Minibinder variants against a Halomonas CheY-like protein

A glutamate stood out at the site, a negative charge on a largely nonpolar helix face beside an exposed strand. It belonged to the target, a CheY-like chemotaxis protein from Halomonas, which was paired with a 65-residue minibinder. All structures and binding effects were computed, not measured.

Target sequence: MAMVLLVMKRPGNARVMANALTTGGHTAISASNHEALTVAMAQFGGPCIAIVDVSDFGPADWQMCQTLHRHAVRFIVLCADHEARRGGQALRYGASSLLQKPIKKPVLLGLLSELTGEATAL

Starting binder: SNPENRRPFLVRFRLLGLNLILRILAETEREARRMAERMFRRIERREERRRRRSGNHNDDPLQWL

The predicted pose of the binder on its target:
């Protein structure tokens, strides 16, 4: 079980992802801009992991990756296959991993479990 | 492994038909690749166990994004 910050520009995608995470036993909060991310991070104060969809990022949205990195919040990047430059930029900000869209639920949940250490506890 | 000798490696893999890259701290690239391979095997085994248990009952294998 992990606290998950969903950084996504499209609210429909964020809702679908949050439902999948909740069914998997996680708690999720979404943010679509830097201000919302700052508020969400302040609410929890504890350890969390982020999922960041960079496909719809504008120039100002990259600040969210900087903020996650500065606060030592690990993040998984979701990137369309035709936007390799965006994926590379997220990796330079310190992303823990990059997944190419379309994404399968078992892969994302498995990776999330590995990066939070839940799978290694058993 | 000595944490002072570890550095980040980017390891590229295909898993269940999907491309992914992992950032792994290790002393060598070979070690980083072995760590990534072990992680992927755990993910694959977890998914296989899940399919055997829940796939026989009532499933919505969702594709998203």

The binder's second strand paired with the target's Ser96, Leu98 and Gln100 through backbone hydrogen bonds. Its helix lay against that glutamate, Glu114, and its tail reached target Val16 and Met17. Each round mutated the reference, meaning the best design so far, and was compared with it.

Round 1 made p.Ile43Val in the binder's helix, where isoleucine had rested against target Gly110 and Glu114. Under this mutation, predicted affinity went down, and the starting design remained the reference. Valine still touched Gly110 but no longer reached Glu114. Binder Arg46 gained a salt bridge to that glutamate, apparently too little to offset the lost packing.

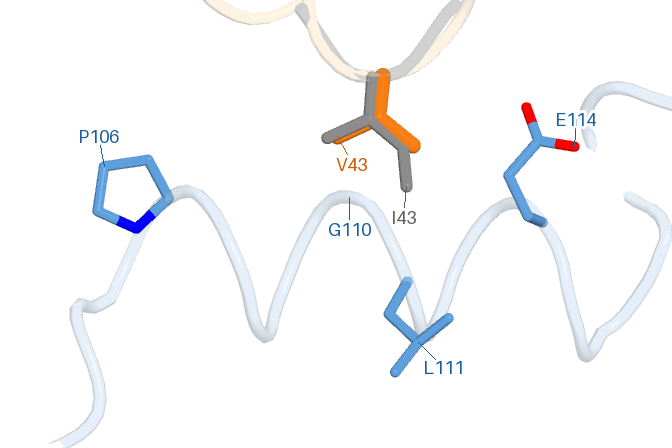
Binder p.Ile43Val near target Gly110 and Glu114, with the old side chain gray, the new one orange and target residues blue. Each close-up shows one of several predicted models, with close polar atoms joined by dashes; the text goes by what most predictions agree on, which may be fewer bonds.

Round 2 made p.Leu18Thr in the second strand, where leucine had contacted target Ile103, Lys104 and Val107. The predicted outcome was a large gain of affinity, and this variant became the reference. Threonine touched Leu99, Ile103 and Val107 and hydrogen-bonded to the Lys104 backbone, while binder Leu16 and Asn19 lost hydrogen bonds to Lys104 and Gln100, respectively. A small, strand-favoring side chain with a hydroxyl probably suited a spot so close to the target's backbone.

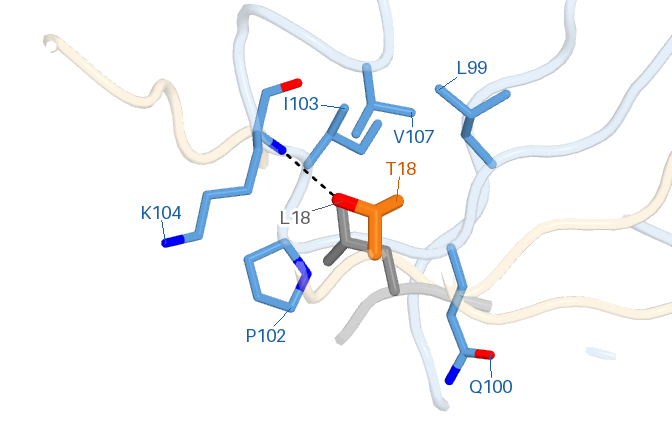
Binder p.Leu18Thr among target Leu99, Ile103, Lys104 and Val107.

Round 3 tested p.Arg50Ile at a helix position with no lasting target contact. Introducing it left predicted affinity about the same, and it was not kept. Isoleucine found no partner either, which probably explained why removing the charge mattered little.

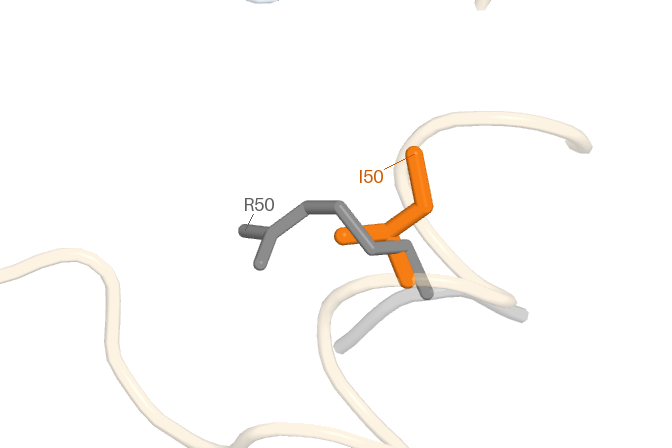
Binder p.Arg50Ile, with no target residue near enough to draw.

Round 4 placed p.Asp60Pro in the tail, where aspartate had only grazed target Lys105. Under this mutation, computed affinity held steady, and the reference stood. Proline made no persistent contact, suggesting that the aspartate's charge had contributed little.

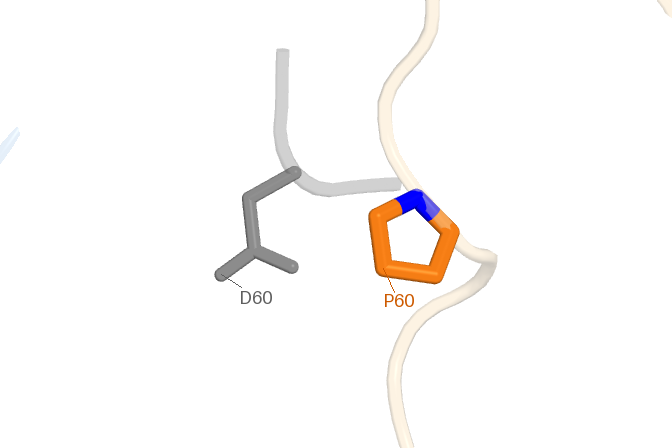
Binder p.Asp60Pro, with the old binder laid onto the new pose and no target residue near enough to draw.

Round 5 made p.Leu22Trp in the second strand, where leucine had leaned on target Leu111. The prediction was a loss of affinity, so leucine stayed. Tryptophan reached Ser97 and Leu115 as well as Leu111, and binder Ile21 and Ile43 also gained contacts. The contacts did not explain the loss, though the bulky ring may have fitted with some strain.

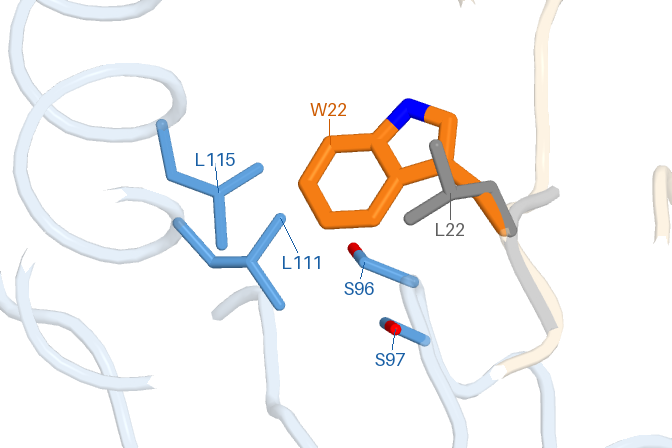
Binder p.Leu22Trp beside target Ser97, Leu111 and Leu115.

Round 6 put p.Leu16Pro in the loop before the second strand, where leucine had covered target Pro106 and Val107. Introducing it lowered modelled affinity, and it was set aside. Proline merely brushed Lys104, and binder Thr18 lost its bond to the Lys104 backbone and its packing against Leu99 and Ile103. New hydrogen bonds to target Gln100 apparently could not make up for the lost nonpolar cover and the disturbed neighbor.

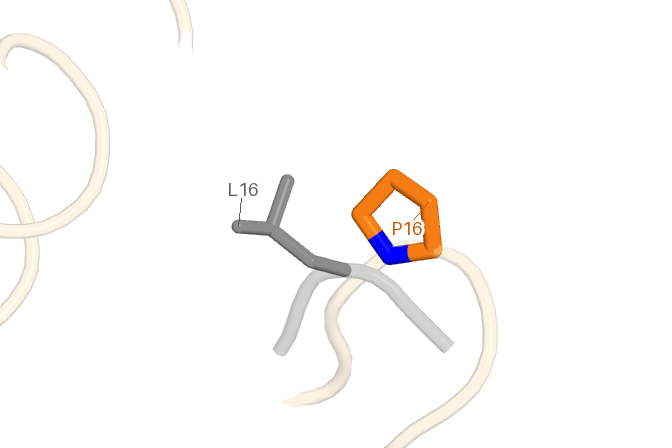
Binder p.Leu16Pro, with the old binder overlaid on the new pose and no target residue close enough to show.

Round 7 tested p.Arg49Ile in the helix, where arginine had touched the target's terminal Leu122. Under this mutation, predicted affinity was essentially level, and arginine was retained. Isoleucine had no stable partner, so the contact with the chain end seemed dispensable.

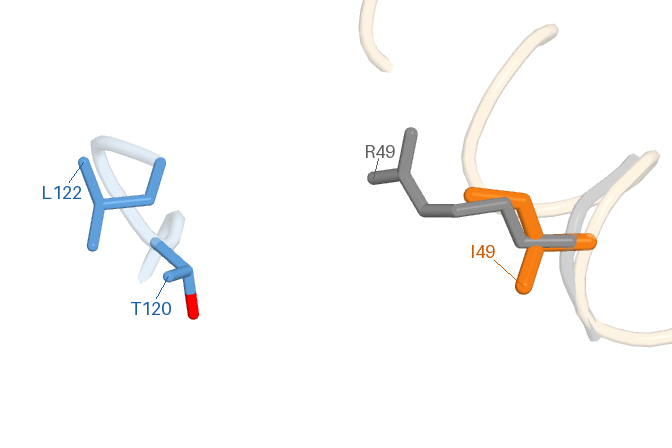
Binder p.Arg49Ile near target Thr120 and Leu122.

Round 8 combined p.Thr18Leu and p.Leu22Arg. Threonine had contacted target Leu99, Ile103, Val107 and the Lys104 backbone, while binder Leu22 had met Leu111. The computed outcome was a large loss of affinity, and neither mutation was kept. Leu18 resumed its starting contacts, and Arg22 left Leu111 for a hydrogen bond to target Ser97 and a salt bridge to Glu118. Undoing round 2 could have accounted for much of the loss, leaving the arginine's own effect unresolved.

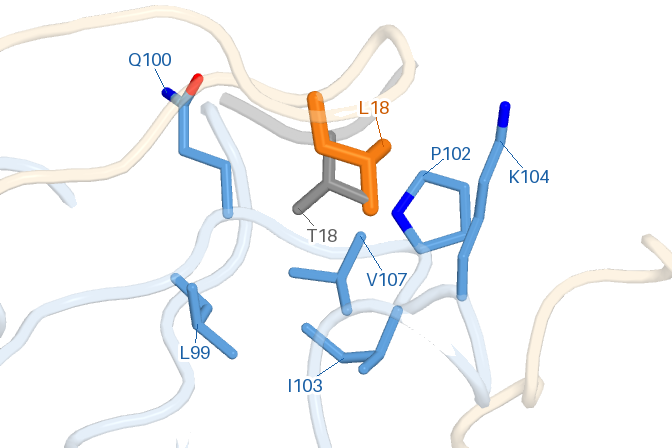
Binder p.Thr18Leu among target Leu99, Ile103, Lys104 and Val107.

Round 9 paired p.Arg42His with p.Ile43His in the helix. Arginine had formed a salt bridge with target Glu114, and isoleucine had lain against Gly110 and Glu114. Introducing the pair lowered predicted affinity, leaving the reference unchanged. His42 made no lasting contact, His43 touched and hydrogen-bonded to Glu114 but left Gly110, and binder Thr18 lost much of its hold. The missing charge and the poorer nonpolar fit were both plausible causes.

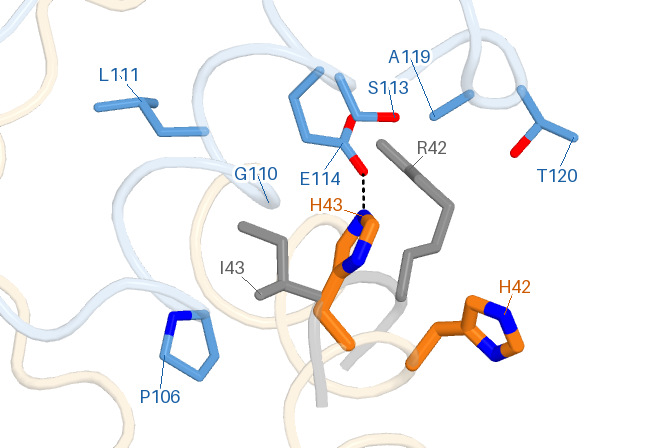
Binder p.Arg42His and p.Ile43His near target Gly110, Leu111, Ser113 and Glu114.

Round 10 made p.Asn19Phe in the second strand, where asparagine had rested on target Gln100 and paired with its backbone. Under this mutation, expected affinity held about steady, and it was not carried forward. Phenylalanine preserved both interactions and also reached target His82. The position probably worked mainly through its backbone.

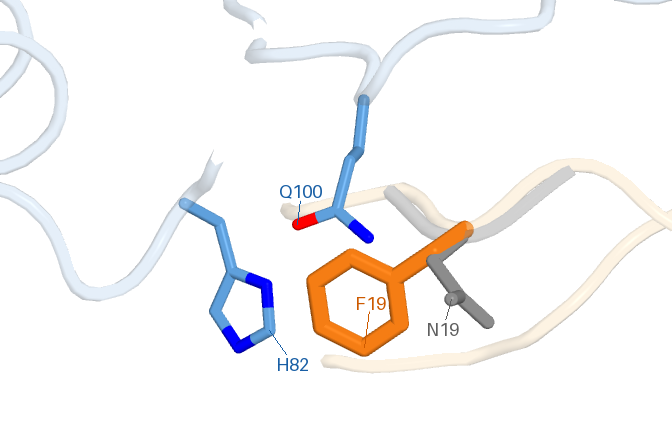
Binder p.Asn19Phe beside target His82 and Gln100.

Round 11 changed the tail with p.Leu62Phe and p.Trp64Val. Leucine had touched target Ala20 and Lys105, and tryptophan had touched Val16 and Ile103. The prediction was no real change in affinity, so the reference stood. Phe62 spread across Val16, Met17, Lys105 and Leu108, while Val64 met Asn13 and Lys101. Adding one ring may have balanced removing the other, but the effects were not separated.

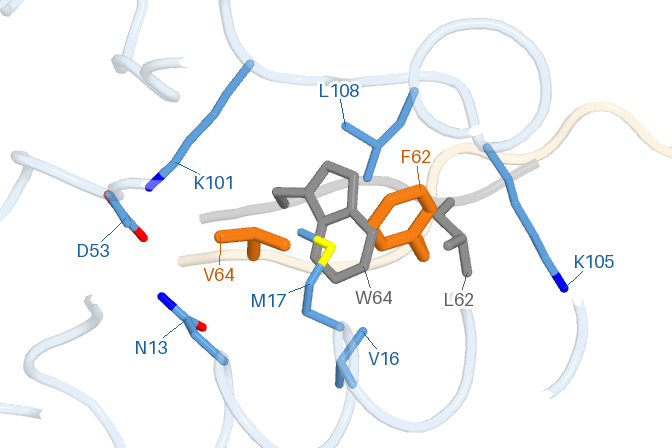
Binder p.Leu62Phe and p.Trp64Val among target Asn13, Val16, Met17, Lys101, Lys105 and Leu108.

Round 12 combined p.Ile43Trp in the helix with p.Pro61Glu in the tail. Isoleucine had sat against target Gly110 and Glu114, and proline against Lys104. Introducing both reduced computed affinity, and they were dropped. Trp43 left Glu114, touching Val107 and Gly110 and hydrogen-bonding to the Pro106 backbone, while Glu61 met Pro102 and its tail neighbors gained contacts. An oversized residue at 43 was one possible cause, and loss of the proline's rigidity another.

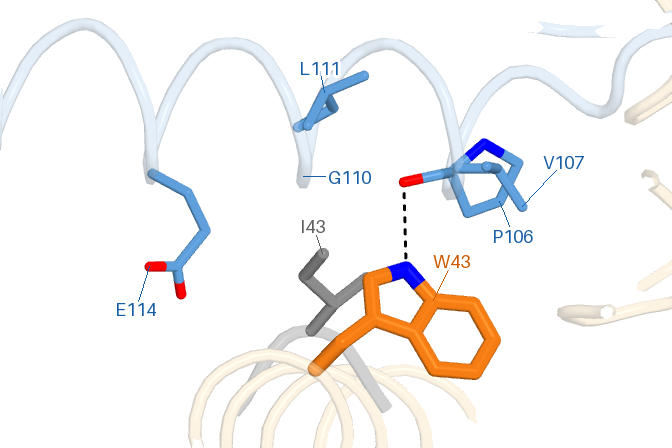
Binder p.Ile43Trp near target Pro106, Val107, Gly110 and Glu114.

Round 13 made p.Ile21Leu in the second strand, where isoleucine had touched target Leu91 and paired with the Leu98 backbone. Under this mutation, modelled affinity stayed about the same, and isoleucine was retained. Leucine kept the pairing, lost Leu91 and added a backbone hydrogen bond to Ser97. The pairing seemed to matter more than the exact side-chain shape.

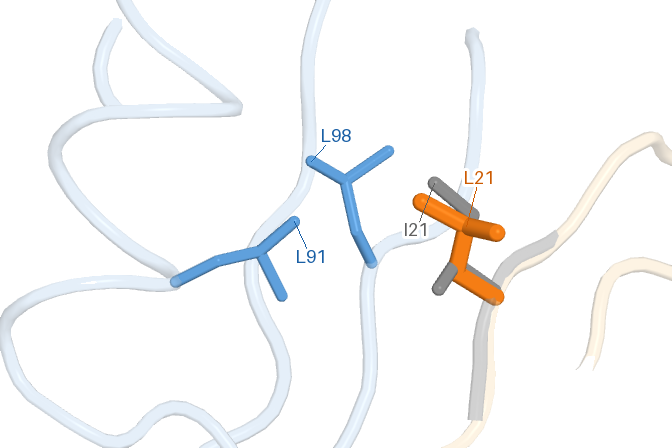
Binder p.Ile21Leu beside target Leu91 and Leu98.

Round 14 tested p.Asn19Ile at the strand position facing target Gln100. The predicted outcome was no appreciable change in affinity, and the reference remained. Isoleucine reproduced asparagine's packing and backbone pairing, again suggesting a position tolerant of different side chains.

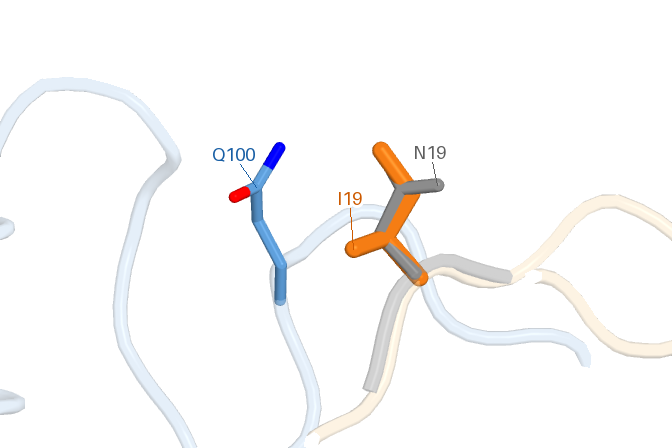
Binder p.Asn19Ile beside target Gln100.

Round 15 combined p.Asn19Ile and p.Trp64Val. Asparagine had paired with target Gln100, and tryptophan had lain on Val16 and Ile103. Introducing the two raised predicted affinity, and both joined Thr18 in the new reference. Ile19 kept the pairing, and Val64 settled among Asn13, Val16 and Lys101. Binder Leu16 gained packing and a backbone hydrogen bond with Lys104, and binder Leu20 reached Leu111, though Ile21 lost touch with target Leu91. Since Ile19 had been neutral alone and Val64 neutral alongside Phe62, the gain may have depended on this particular combination.

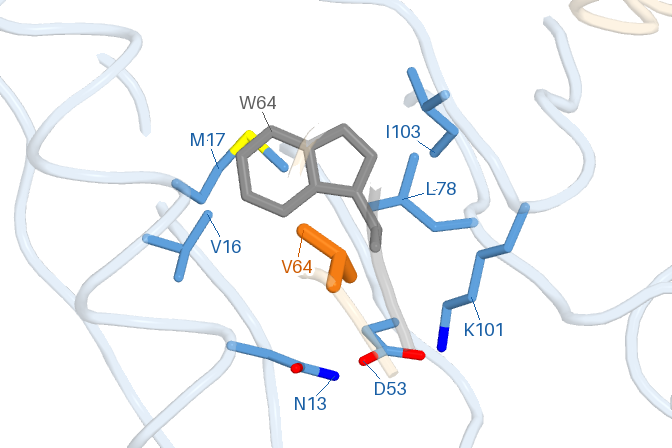
Binder p.Trp64Val among target Asn13, Val16, Lys101 and Ile103.

Round 16 made p.Leu20Gln in the second strand, where leucine had nestled against target Leu99 and Leu111. Under this mutation, predicted affinity fell sharply, and leucine stayed. Glutamine kept Leu99 but lost Leu111, and binder Leu16 let go of target Lys104 and Pro106. Burying a polar amide among leucines, with no hydrogen bond to the target in return, was probably costly.

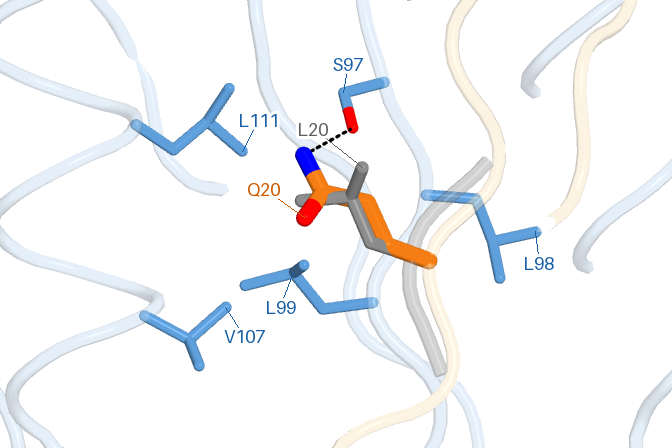
Binder p.Leu20Gln near target Leu99, Val107 and Leu111.

Round 17 paired p.Ile21Met with p.Ile43His. Binder Ile21 had touched and paired with target Leu98, while Ile43 had covered Gly110, Leu111 and Glu114. The computed outcome was a large loss of affinity, and neither was kept. Met21 preserved the pairing and packed against Leu91 instead, whereas His43 retained only Gly110. Histidine seemed the likelier cause, as every variant replacing Ile43 had fared worse, but this pair did not isolate it.

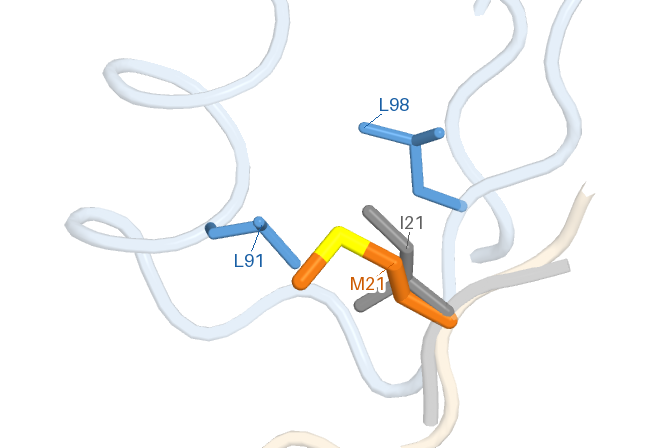
Binder p.Ile21Met beside target Leu91 and Leu98.

The best design overall was that of round 15, carrying p.Leu18Thr, p.Asn19Ile and p.Trp64Val. It ranked far above the start in predicted binding, and its interface was modelled with confidence.

Final binder: SNPENRRPFLVRFRLLGTILILRILAETEREARRMAERMFRRIERREERRRRRSGNHNDDPLQVL

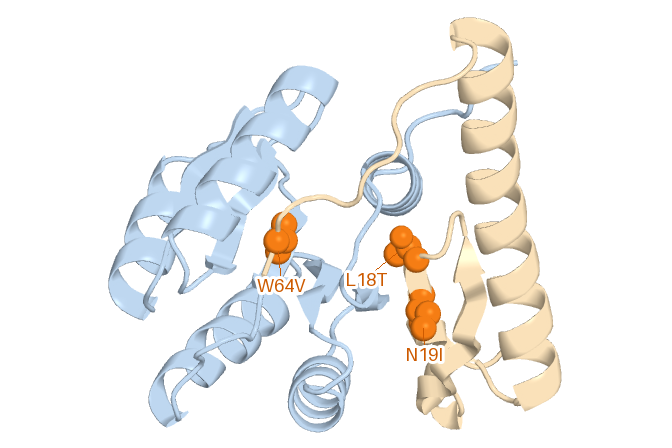
The whole final complex, with the target pale blue, the binder pale orange and the side chains that differ from the start as orange spheres.

The predictions favored a binder strand whose positions 19, 21 and 23 paired with the backbone of target Gln100, Leu98 and Ser96. Side chains at 19 and 21 had some latitude, but their neighbors were more demanding: threonine at 18 to reach the target's Lys104 backbone, leucine at 20 against Leu99 and Leu111, and leucine rather than tryptophan at 22. Leucine at loop position 16 covered target Pro106 and Val107.

On the binder's helix, the predictions favored isoleucine at 43 across target Gly110, Leu111 and Glu114, with Arg42 supplying a salt bridge whose value was never tested alone. In the tail, a compact valine at 64 was favored together with Ile19, while the substitutions at 49, 50 and 60 made little difference. The changes to avoid were proline at 16, a return to leucine at 18, a polar amide at 20, a bulky ring at 22 and the shorter valine at 43, with histidine and tryptophan at 43 also suspect from the paired mutations.